# Mutating a minibinder against a Gilliamella DeoR-type protein

The target is an HTH deoR-type domain-containing protein from Gilliamella.

Target sequence: MAKVNTSLLKRRLDIAEIVRKQGEVKVDELSELLNVSGVTIRQDLNYLEQQGYLKRSFGGAIYLQPKDNFDKSHLDSNNEANNSYSDISLIMRCLSFINDGDTVCLLNGRITSKLIPYLYNKKNLTLLVNDLSFAMLAKDYIQGEIVLIGGVFNQKYTNFDKKDVQTILTKYELTTVIFEIEAINIDDEIAISNGQLMEGYQLLLNNAHCRIALLPSRIEENDTFGFAPLQQIDVIILSNSTMAEYHQQITNCSFKQSSVNKDSVIYQNSMKN

Starting binder: PTPEDYDEFMEQFFEEVEELIKELLGNGAEVKVTSFEDIEKAVQRLSDDQRRKLYLFMDLFMDAWRELRRR

Predicted starting complex, target first:
């Protein structure tokens, strides 16, 4: 089998890091720093832009928060607030809760697609998704069955309704539901920004053995809709930057910190064992 | 691709992640990576900038693997 070209990856990593640290850099500067042709630099910059790690500019590139589709015009340069890398930490923390043979429902969100490549080594995994792009990504990585929950699809989002979820639940017994939330409101309810998805989410939560909520650092402000009590959730994983805001509320709802690292924290519900 | 193809890919992935972590920690660092759990443990020894670099490398590796699969 062909191997990944790691010398190419290491050069592209160096370029991405230079652009991030300097904010803006020219092709000629990168060519001199890395001792490669301007043609090669332009090819690498085009690739990195296509993948979302930076934006091309006149004769160079400027740093953007990678893989996010939000408006970058208000992004400050604070490395602690620039959280695309902490998103991987949240994703990796999910892996310890997923076993071979599991039936996992992964709901679309800003960061949840990032889990899919890291599921490659789970044997006999059944992966249920509610987003066509998740299914297309999963077919390149997943050893096992990929199931698309039906529904209405348009250019910006996939909707599903109660019937689509009910149909899936007649065929599959869910081990785990993994989903992203936007907030926990003052009534101790987990909340999302798309109210049309609430009934489907509620039904999936009611029928899973384990409910894992991801709360990454907020990158934009949205109106949200509470759709389930926090106490229904088994595992909450959030970034350390978000933890300060929610720690007291989460622990008041009988969750305990089970693991803390430099990027993220896991809370587990002490009332659900 | 076969189940053996997945195993060979991830062997390369863990080997390259291990080498990058050794490079980041400096010569003579003892690091062994054969699982994602090993990565989780090893990243606790890295600075914020070093973890950022490692996570970006992992992301680039997965993208490159996907491109090989699509040939």
């Amino acid at each position: 089998m062909a191997k990944v070209n790691t010398s190419l990856l290491k050069r592209r990593l160096d370029i991405a890091e230079i652009v991030r640290k300097q904010g803006e850099v020219k092709v000629d500067e990168l060519s001199e720093l890395l001792n490669v042709s301007g043609v090669t630099i332009r090819q690498d910059l085009n690739y990195l832009e296509q993948q979302g790690y930076l934006k091309r500019s006149f004769g160079g590139a400027i740093y953007l928060q990678p893989k996010d589709n939000f408006d970058k015009s208000h992004l400050d340069s604070n490395n602690e607030a620039n959280n695309s890398y902490s998103d991987i930490s949240l994703i990796m923390r999910c892996l310890s809760f997923i076993n071979d043979g599991d039936t996992v429902c992964l709901l679309n969100g800003r960061i949840t697609s990032k889990l899919i490549p890291y599921l490659y080594n789970k044997k006999n995994l059944t992966l249920l998704v509610n987003d066509l792009s998740f299914a297309m990504l999963a077919k390149d990585y997943i050893q096992g069955e990929i199931v698309l929950i039906g529904g209405v699809f348009n250019q910006k989002y996939t909707n599903f309704d109660k019937k689509d979820v009910q149909t899936i639940l007649t065929k599959y017994e869910l081990t785990t539901v993994i989903f992203e939330i936007e907030a926990i409101n003052i009534d101790d309810e987990i909340a999302i920004s798309n109210g049309q998805l609430m009934e489907g989410y509620q039904l999936l939560l009611n029928n899973a053995h384990c409910r894992i909520a991801l709360l990454p650092s907020r990158i934009e402000e949205n109106d949200t809709f509470g759709f389930a009590p926090l106490q229904q959730i088994d595992v909450i994983i959030l970034s350390n930057s978000t933890m300060a805001e929610y720690h007291q509320q989460i622990t008041n709802c009988s969750f305990k910190q089970s693991s803390v690292n430099k990027d993220s924290v896991i809370y587990q519900n002490s009332m659900k064992n | 691709p076969t189940p053996e193809d997945y195993d060979e890919f991830m062997e390369q992935f863990f080997e390259e992640v291990e080498e990058l972590i050794k490079e980041l920690l400096g010569n003579g660092a003892e690091v062994k990576v054969t699982s994602f759990e090993d990565i989780e443990k090893a990243v606790q020894r890295l600075s914020d900038d070093q973890r950022r670099k490692l996570y970006l490398f992992m992301d680039l590796f997965m993208d490159a693997w996907r491109e090989l699969r699509r040939r």

All structures and binding outcomes here are computed predictions, not experimental measurements.

## I39M and R66K

Binder I39 touches target M92, while binder R66 lies against target L137 and Y141 and forms a salt bridge with D140. What do I39M and R66K do?

Computed binding holds level, so the starting design stays. Methionine still meets M92; lysine touches D140 and Y141 but loses L137 and the salt bridge.

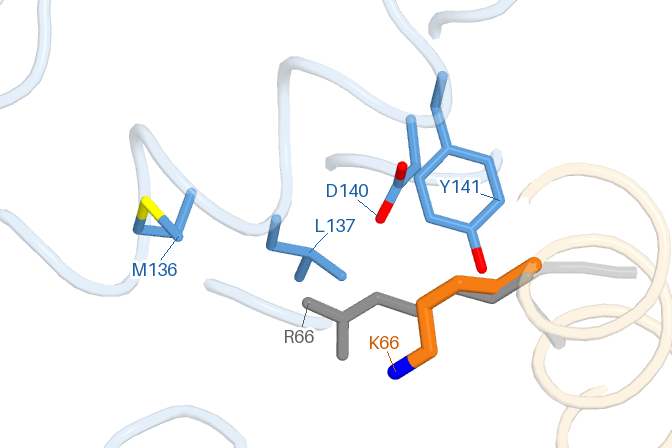
R66K near target D140 and Y141, with the old side chain gray, the new orange and target residues blue. The close-ups each come from a single predicted structure, whose polar contacts are dashed; a bond that most other predictions lack is treated as absent in the text.

## D59E

Binder D59 only grazes target Y53 and Y118. Does lengthening it with D59E matter?

The modelled interaction is about the same. Glutamate reaches target Y53 and I88 and pairs with K114, but these contacts bring no evident gain, and D59 stays.

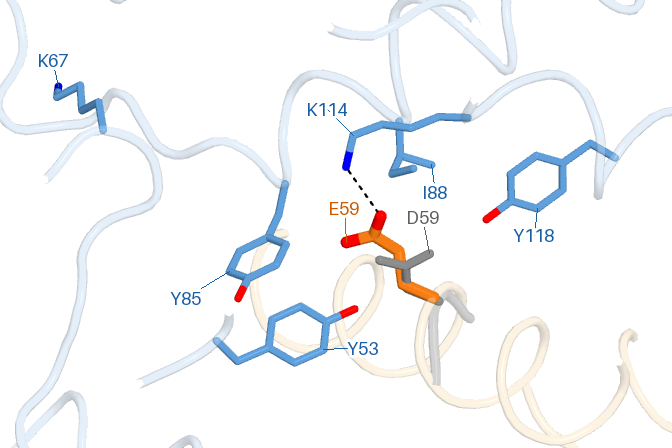
D59E among target Y53, I88, K114 and Y118.

## Y6F and K53R

Binder Y6 rests on target Y120 and Q143, and binder K53 on target L13. How does a candidate with Y6F and K53R fare?

Computed binding goes up, and both mutations are carried forward. F6 sits against target Y120 and Y141, while R53 keeps L13 and adds a salt bridge to target D14. Aromatic packing or charge pairing could be responsible; this candidate cannot separate them.

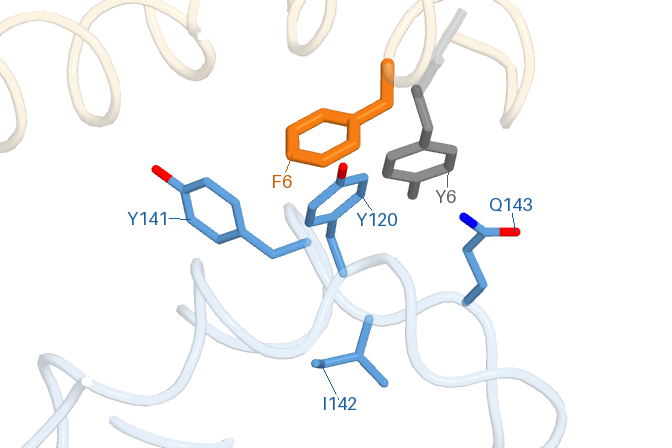
Y6F beside target Y120, Y141 and Q143.

## W65F

In helix 3, binder W65 touches target M1, D140 and Y141 and hydrogen-bonds to the D140 backbone. What follows from W65F?

Predicted binding hardly moves, and W65 stays. Phenylalanine retains only Y141, suggesting that the indole's hydrogen bond is dispensable.

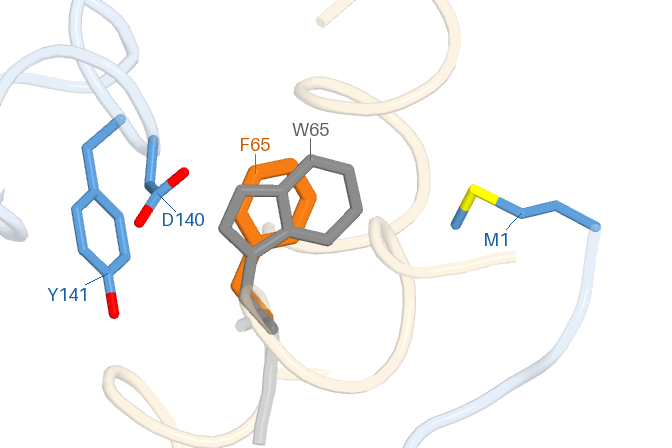
W65F with target M1, D140 and Y141.

## Y55L and D59Y

Binder Y55 contacts target Y85 and I88 and hydrogen-bonds to D263; binder D59 pairs with target K114. What happens with Y55L and D59Y?

The modelled interaction gets weaker, and both are discarded. L55 keeps only Y85, and Y59 trades the salt bridge for a hydrogen bond to target Q51. Binder M58 also loses target Y118. Either leucine's shorter reach or replacing a small acid with a ring may disturb the fit.

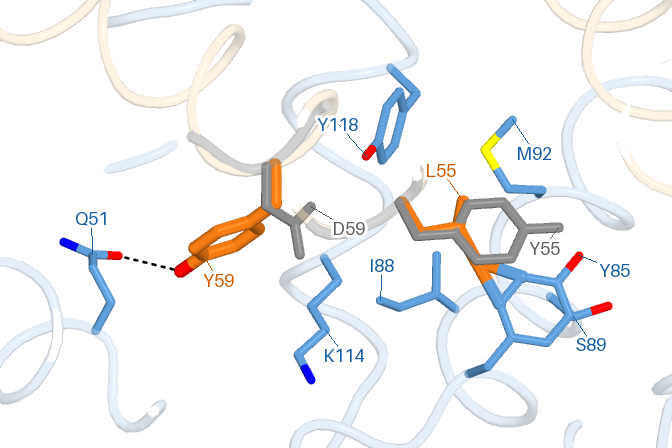
Y55L and D59Y among target Q51, Y85, I88 and K114.

## E23D and R53Y

Binder E23 brushes target K10, and binder R53 touches target L13 while pairing with D14. Where do E23D and R53Y leave computed binding?

It stays level with the best design so far, so neither is kept. D23 has no steady contact, and Y53 holds L13 without the salt bridge. New contacts from binder E40 to target R93 and N261 might offset that loss.

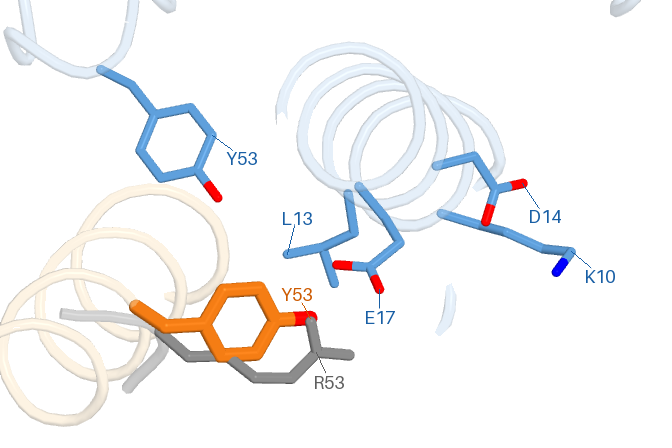
R53Y near target L13 and D14.

## R52Q and W65F

Binder R52 lies against target Y85 and the similarly charged R20; binder W65 meets target M1, D140 and Y141. What comes of combining R52Q with W65F?

No real change is predicted, and both are left behind. Q52 hydrogen-bonds to R20, and F65 again keeps only Y141. Binder D49 loses its salt bridge to R20, perhaps cancelling any relief from repulsion.

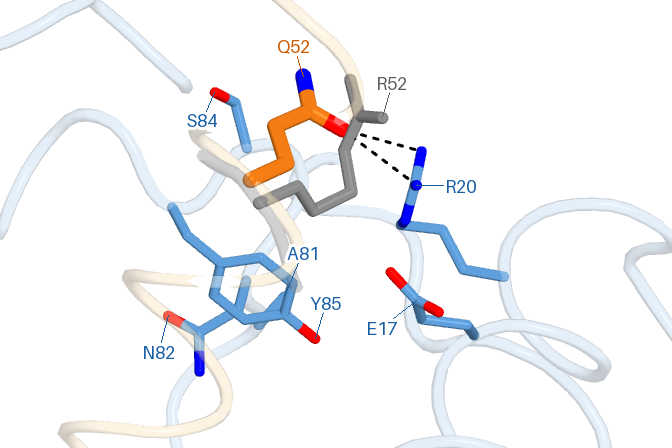
R52Q beside target R20 and Y85.

## M10D

Binder M10, in helix 1, leans on target Y120. What is the effect of placing an acid there with M10D?

Computed binding goes up sharply, making this the best design so far. D10 still touches Y120 and now hydrogen-bonds to both target Y120 and N121. The carboxylate probably satisfies polar groups that methionine could not. Nearby, binder F9 moves from target V4 onto Y120.

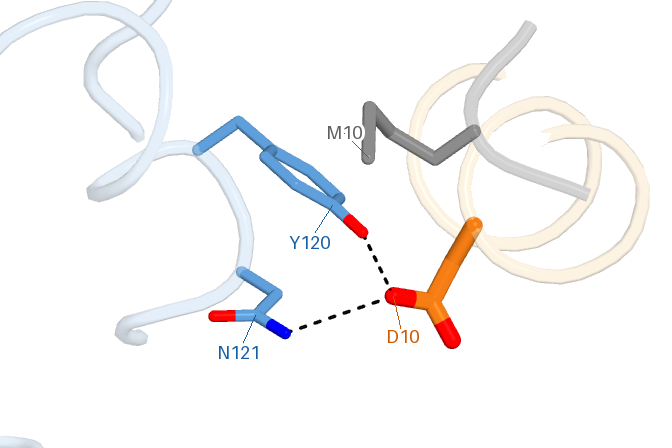
M10D with target Y120 and N121.

## Q44E

In helix 2, binder Q44 touches target N261 and makes backbone-involving hydrogen bonds with target K262. Does Q44E alter the prediction?

The modelled interaction is essentially unchanged, and Q44 stays. Glutamate makes the same contacts, which apparently do not depend on charge.

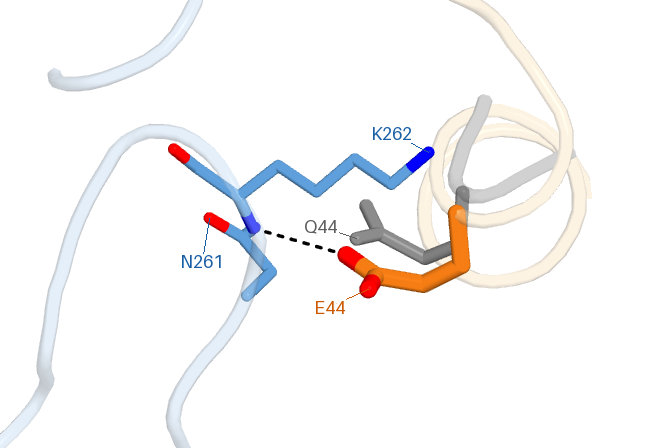
Q44E beside target N261 and K262.

## E8L and E40D

Binder E8 contacts target M1, and binder E40 forms a salt bridge with target R93. How do E8L and E40D compare?

Computed binding is similar, so neither is adopted. L8 scarcely reaches M1. D40 preserves the salt bridge and hydrogen-bonds to target N261, so either acid seems to serve.

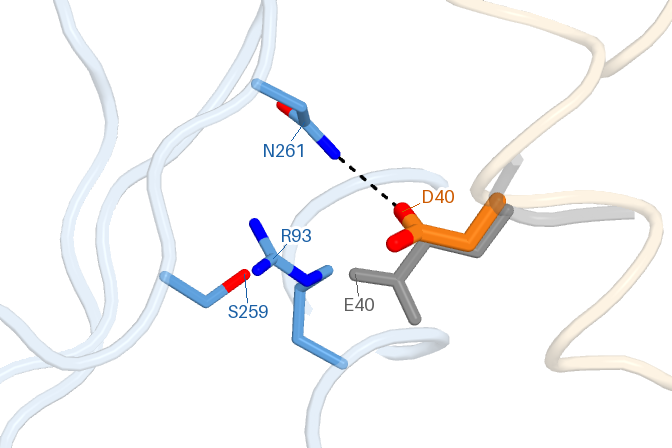
E40D near target R93 and N261.

## F6T and E8I

Binder F6 nestles against target Y120, Y141 and Q143, while binder E8 meets target M1. What if F6T and E8I are made together?

This candidate roughly matches the best design so far in predicted binding and is set aside. T6 loses Y141, and I8 keeps M1. Binder P1 picks up Y141, possibly compensating for the missing ring.

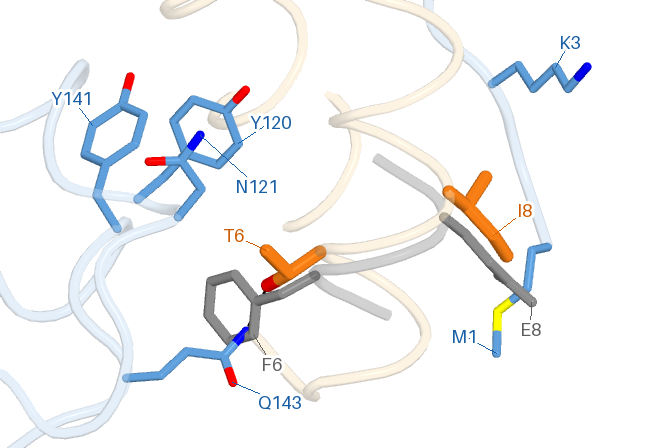
F6T and E8I among target M1, Y120, Y141 and Q143.

## F61M and R69M

In helix 3, binder F61 covers target V4 and L9, and binder R69 hydrogen-bonds to the backbone of target D140. What do F61M and R69M bring?

The modelled interaction gets stronger, and both are kept. M61 reaches target T6 as well as V4 and L9, while M69 has no lasting contact. Binder F9 and A64 gain contacts with V4 and L9, respectively. Flexible methionine may fit this largely nonpolar patch more closely, though neither mutation is tested alone.

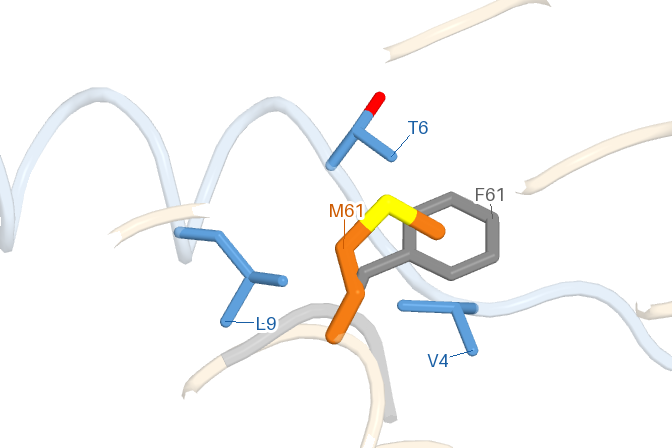
F61M against target V4, T6 and L9.

## E8L

Binder E8 still touches target M1. What does E8L do by itself?

Computed binding neither rises nor falls appreciably, and E8 remains. Leucine touches target M1 and K3, but a nonpolar side chain seems to offer little at this end of the target.

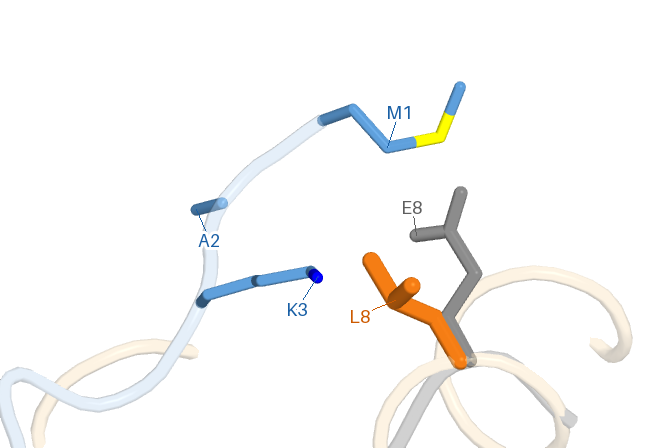
E8L beside target M1, A2 and K3.

## F57M and M58I

Binder F57 spans target L9, K10 and L13; binder M58 contacts target M92 and Y118. How does the interface respond to F57M and M58I?

Computed binding goes down, so the pair is dropped. M57 loses K10, and I58 loses M92. The ring's breadth or methionine's reach may be needed here, and isoleucine's branching may suit the helix less well.

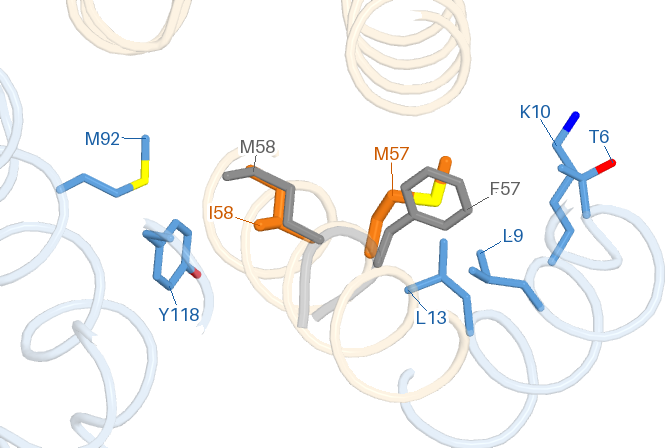
F57M and M58I among target L9, K10, L13, M92 and Y118.

## F6Y and Q44E

Binder F6 meets target Y120, Y141 and Q143, and binder Q44 meets target N261 and K262. What results from F6Y with Q44E?

The modelled interaction holds steady, and neither is retained. E44 repeats glutamine's contacts. Y6 adds a hydrogen bond to the Y141 backbone, perhaps offset as binder D7 loses its salt bridge to target K123.

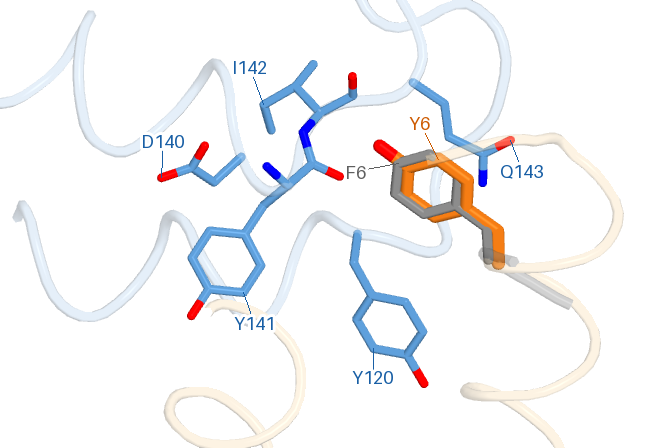
F6Y near target Y120, Y141 and Q143.

## R66A

Binder R66 touches target L137 and Y141 and pairs with D140. What happens when R66A trims it to a methyl group?

Predicted binding is much the same, and R66 stays. Alanine still contacts D140 and Y141. As the earlier lysine also suggests, this salt bridge probably contributes little.

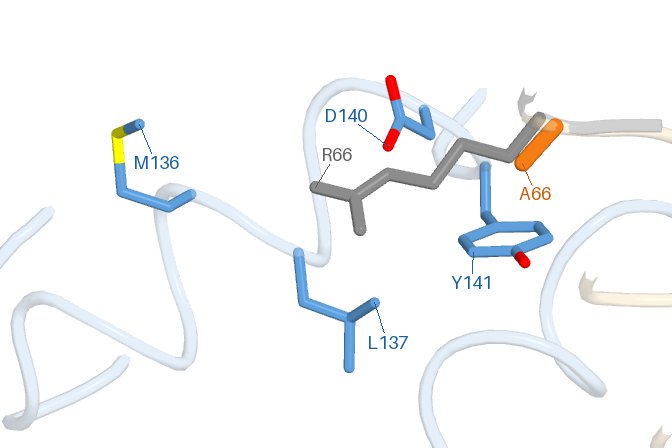
R66A beside target L137, D140 and Y141.

## P1G

Binder P1, ahead of helix 1, only skims target D140. Does P1G make a difference?

Computed binding stays flat, and the mutation is not kept. Glycine makes no steady contact, consistent with a peripheral position.

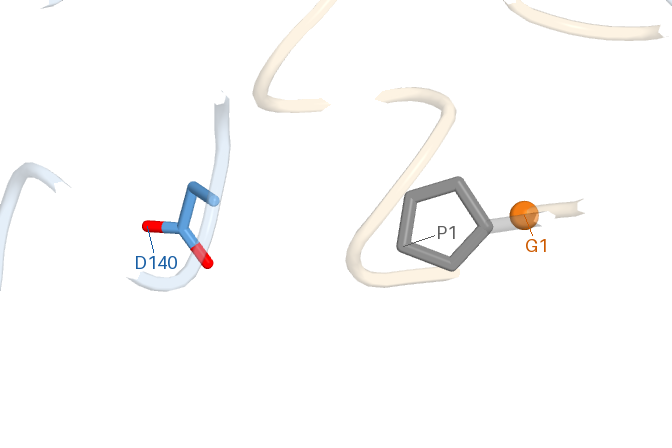
P1G near target D140.

## What the target wants from a binder

The best design overall carries Y6F, M10D, K53R, F61M and R69M, and its modelled interaction is far stronger than the starting design's.

Final binder: PTPEDFDEFDEQFFEEVEELIKELLGNGAEVKVTSFEDIEKAVQRLSDDQRRRLYLFMDLMMDAWRELMRR

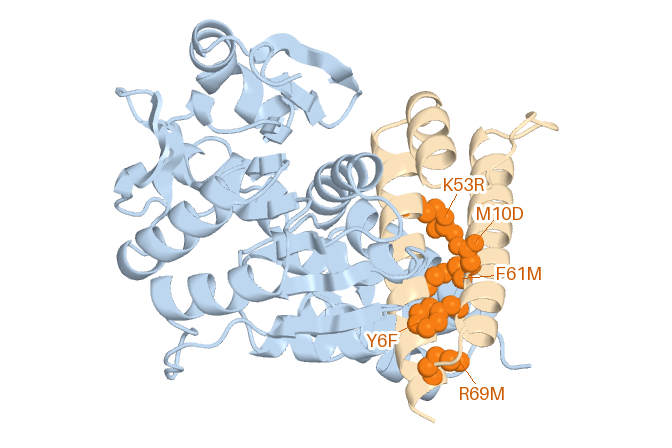
The final complex, with the target pale blue, the binder pale orange and mutated side chains as orange spheres.

The predictions most clearly favor aspartate at binder position 10, hydrogen-bonding to target Y120 and N121. They also favor a broad nonpolar face on helix 3: binder F57 and M61 over the target's stretch from V4 to L13, binder Y55 against target Y85 and I88, and binder M58 against target M92 and Y118. Beside these, binder D59 hydrogen-bonds to target Y53 and Y118. Support for M61 comes only together with M69, and for F6 only together with R53.

Binder positions 1, 8, 44 and 66 tolerate the substitutions tried, 40 and 59 accept either acid, and 65 accepts a smaller ring. The predictions argue against leucine at 55 combined with tyrosine at 59, and against methionine at 57 combined with isoleucine at 58, both of which thin the packing along helix 3.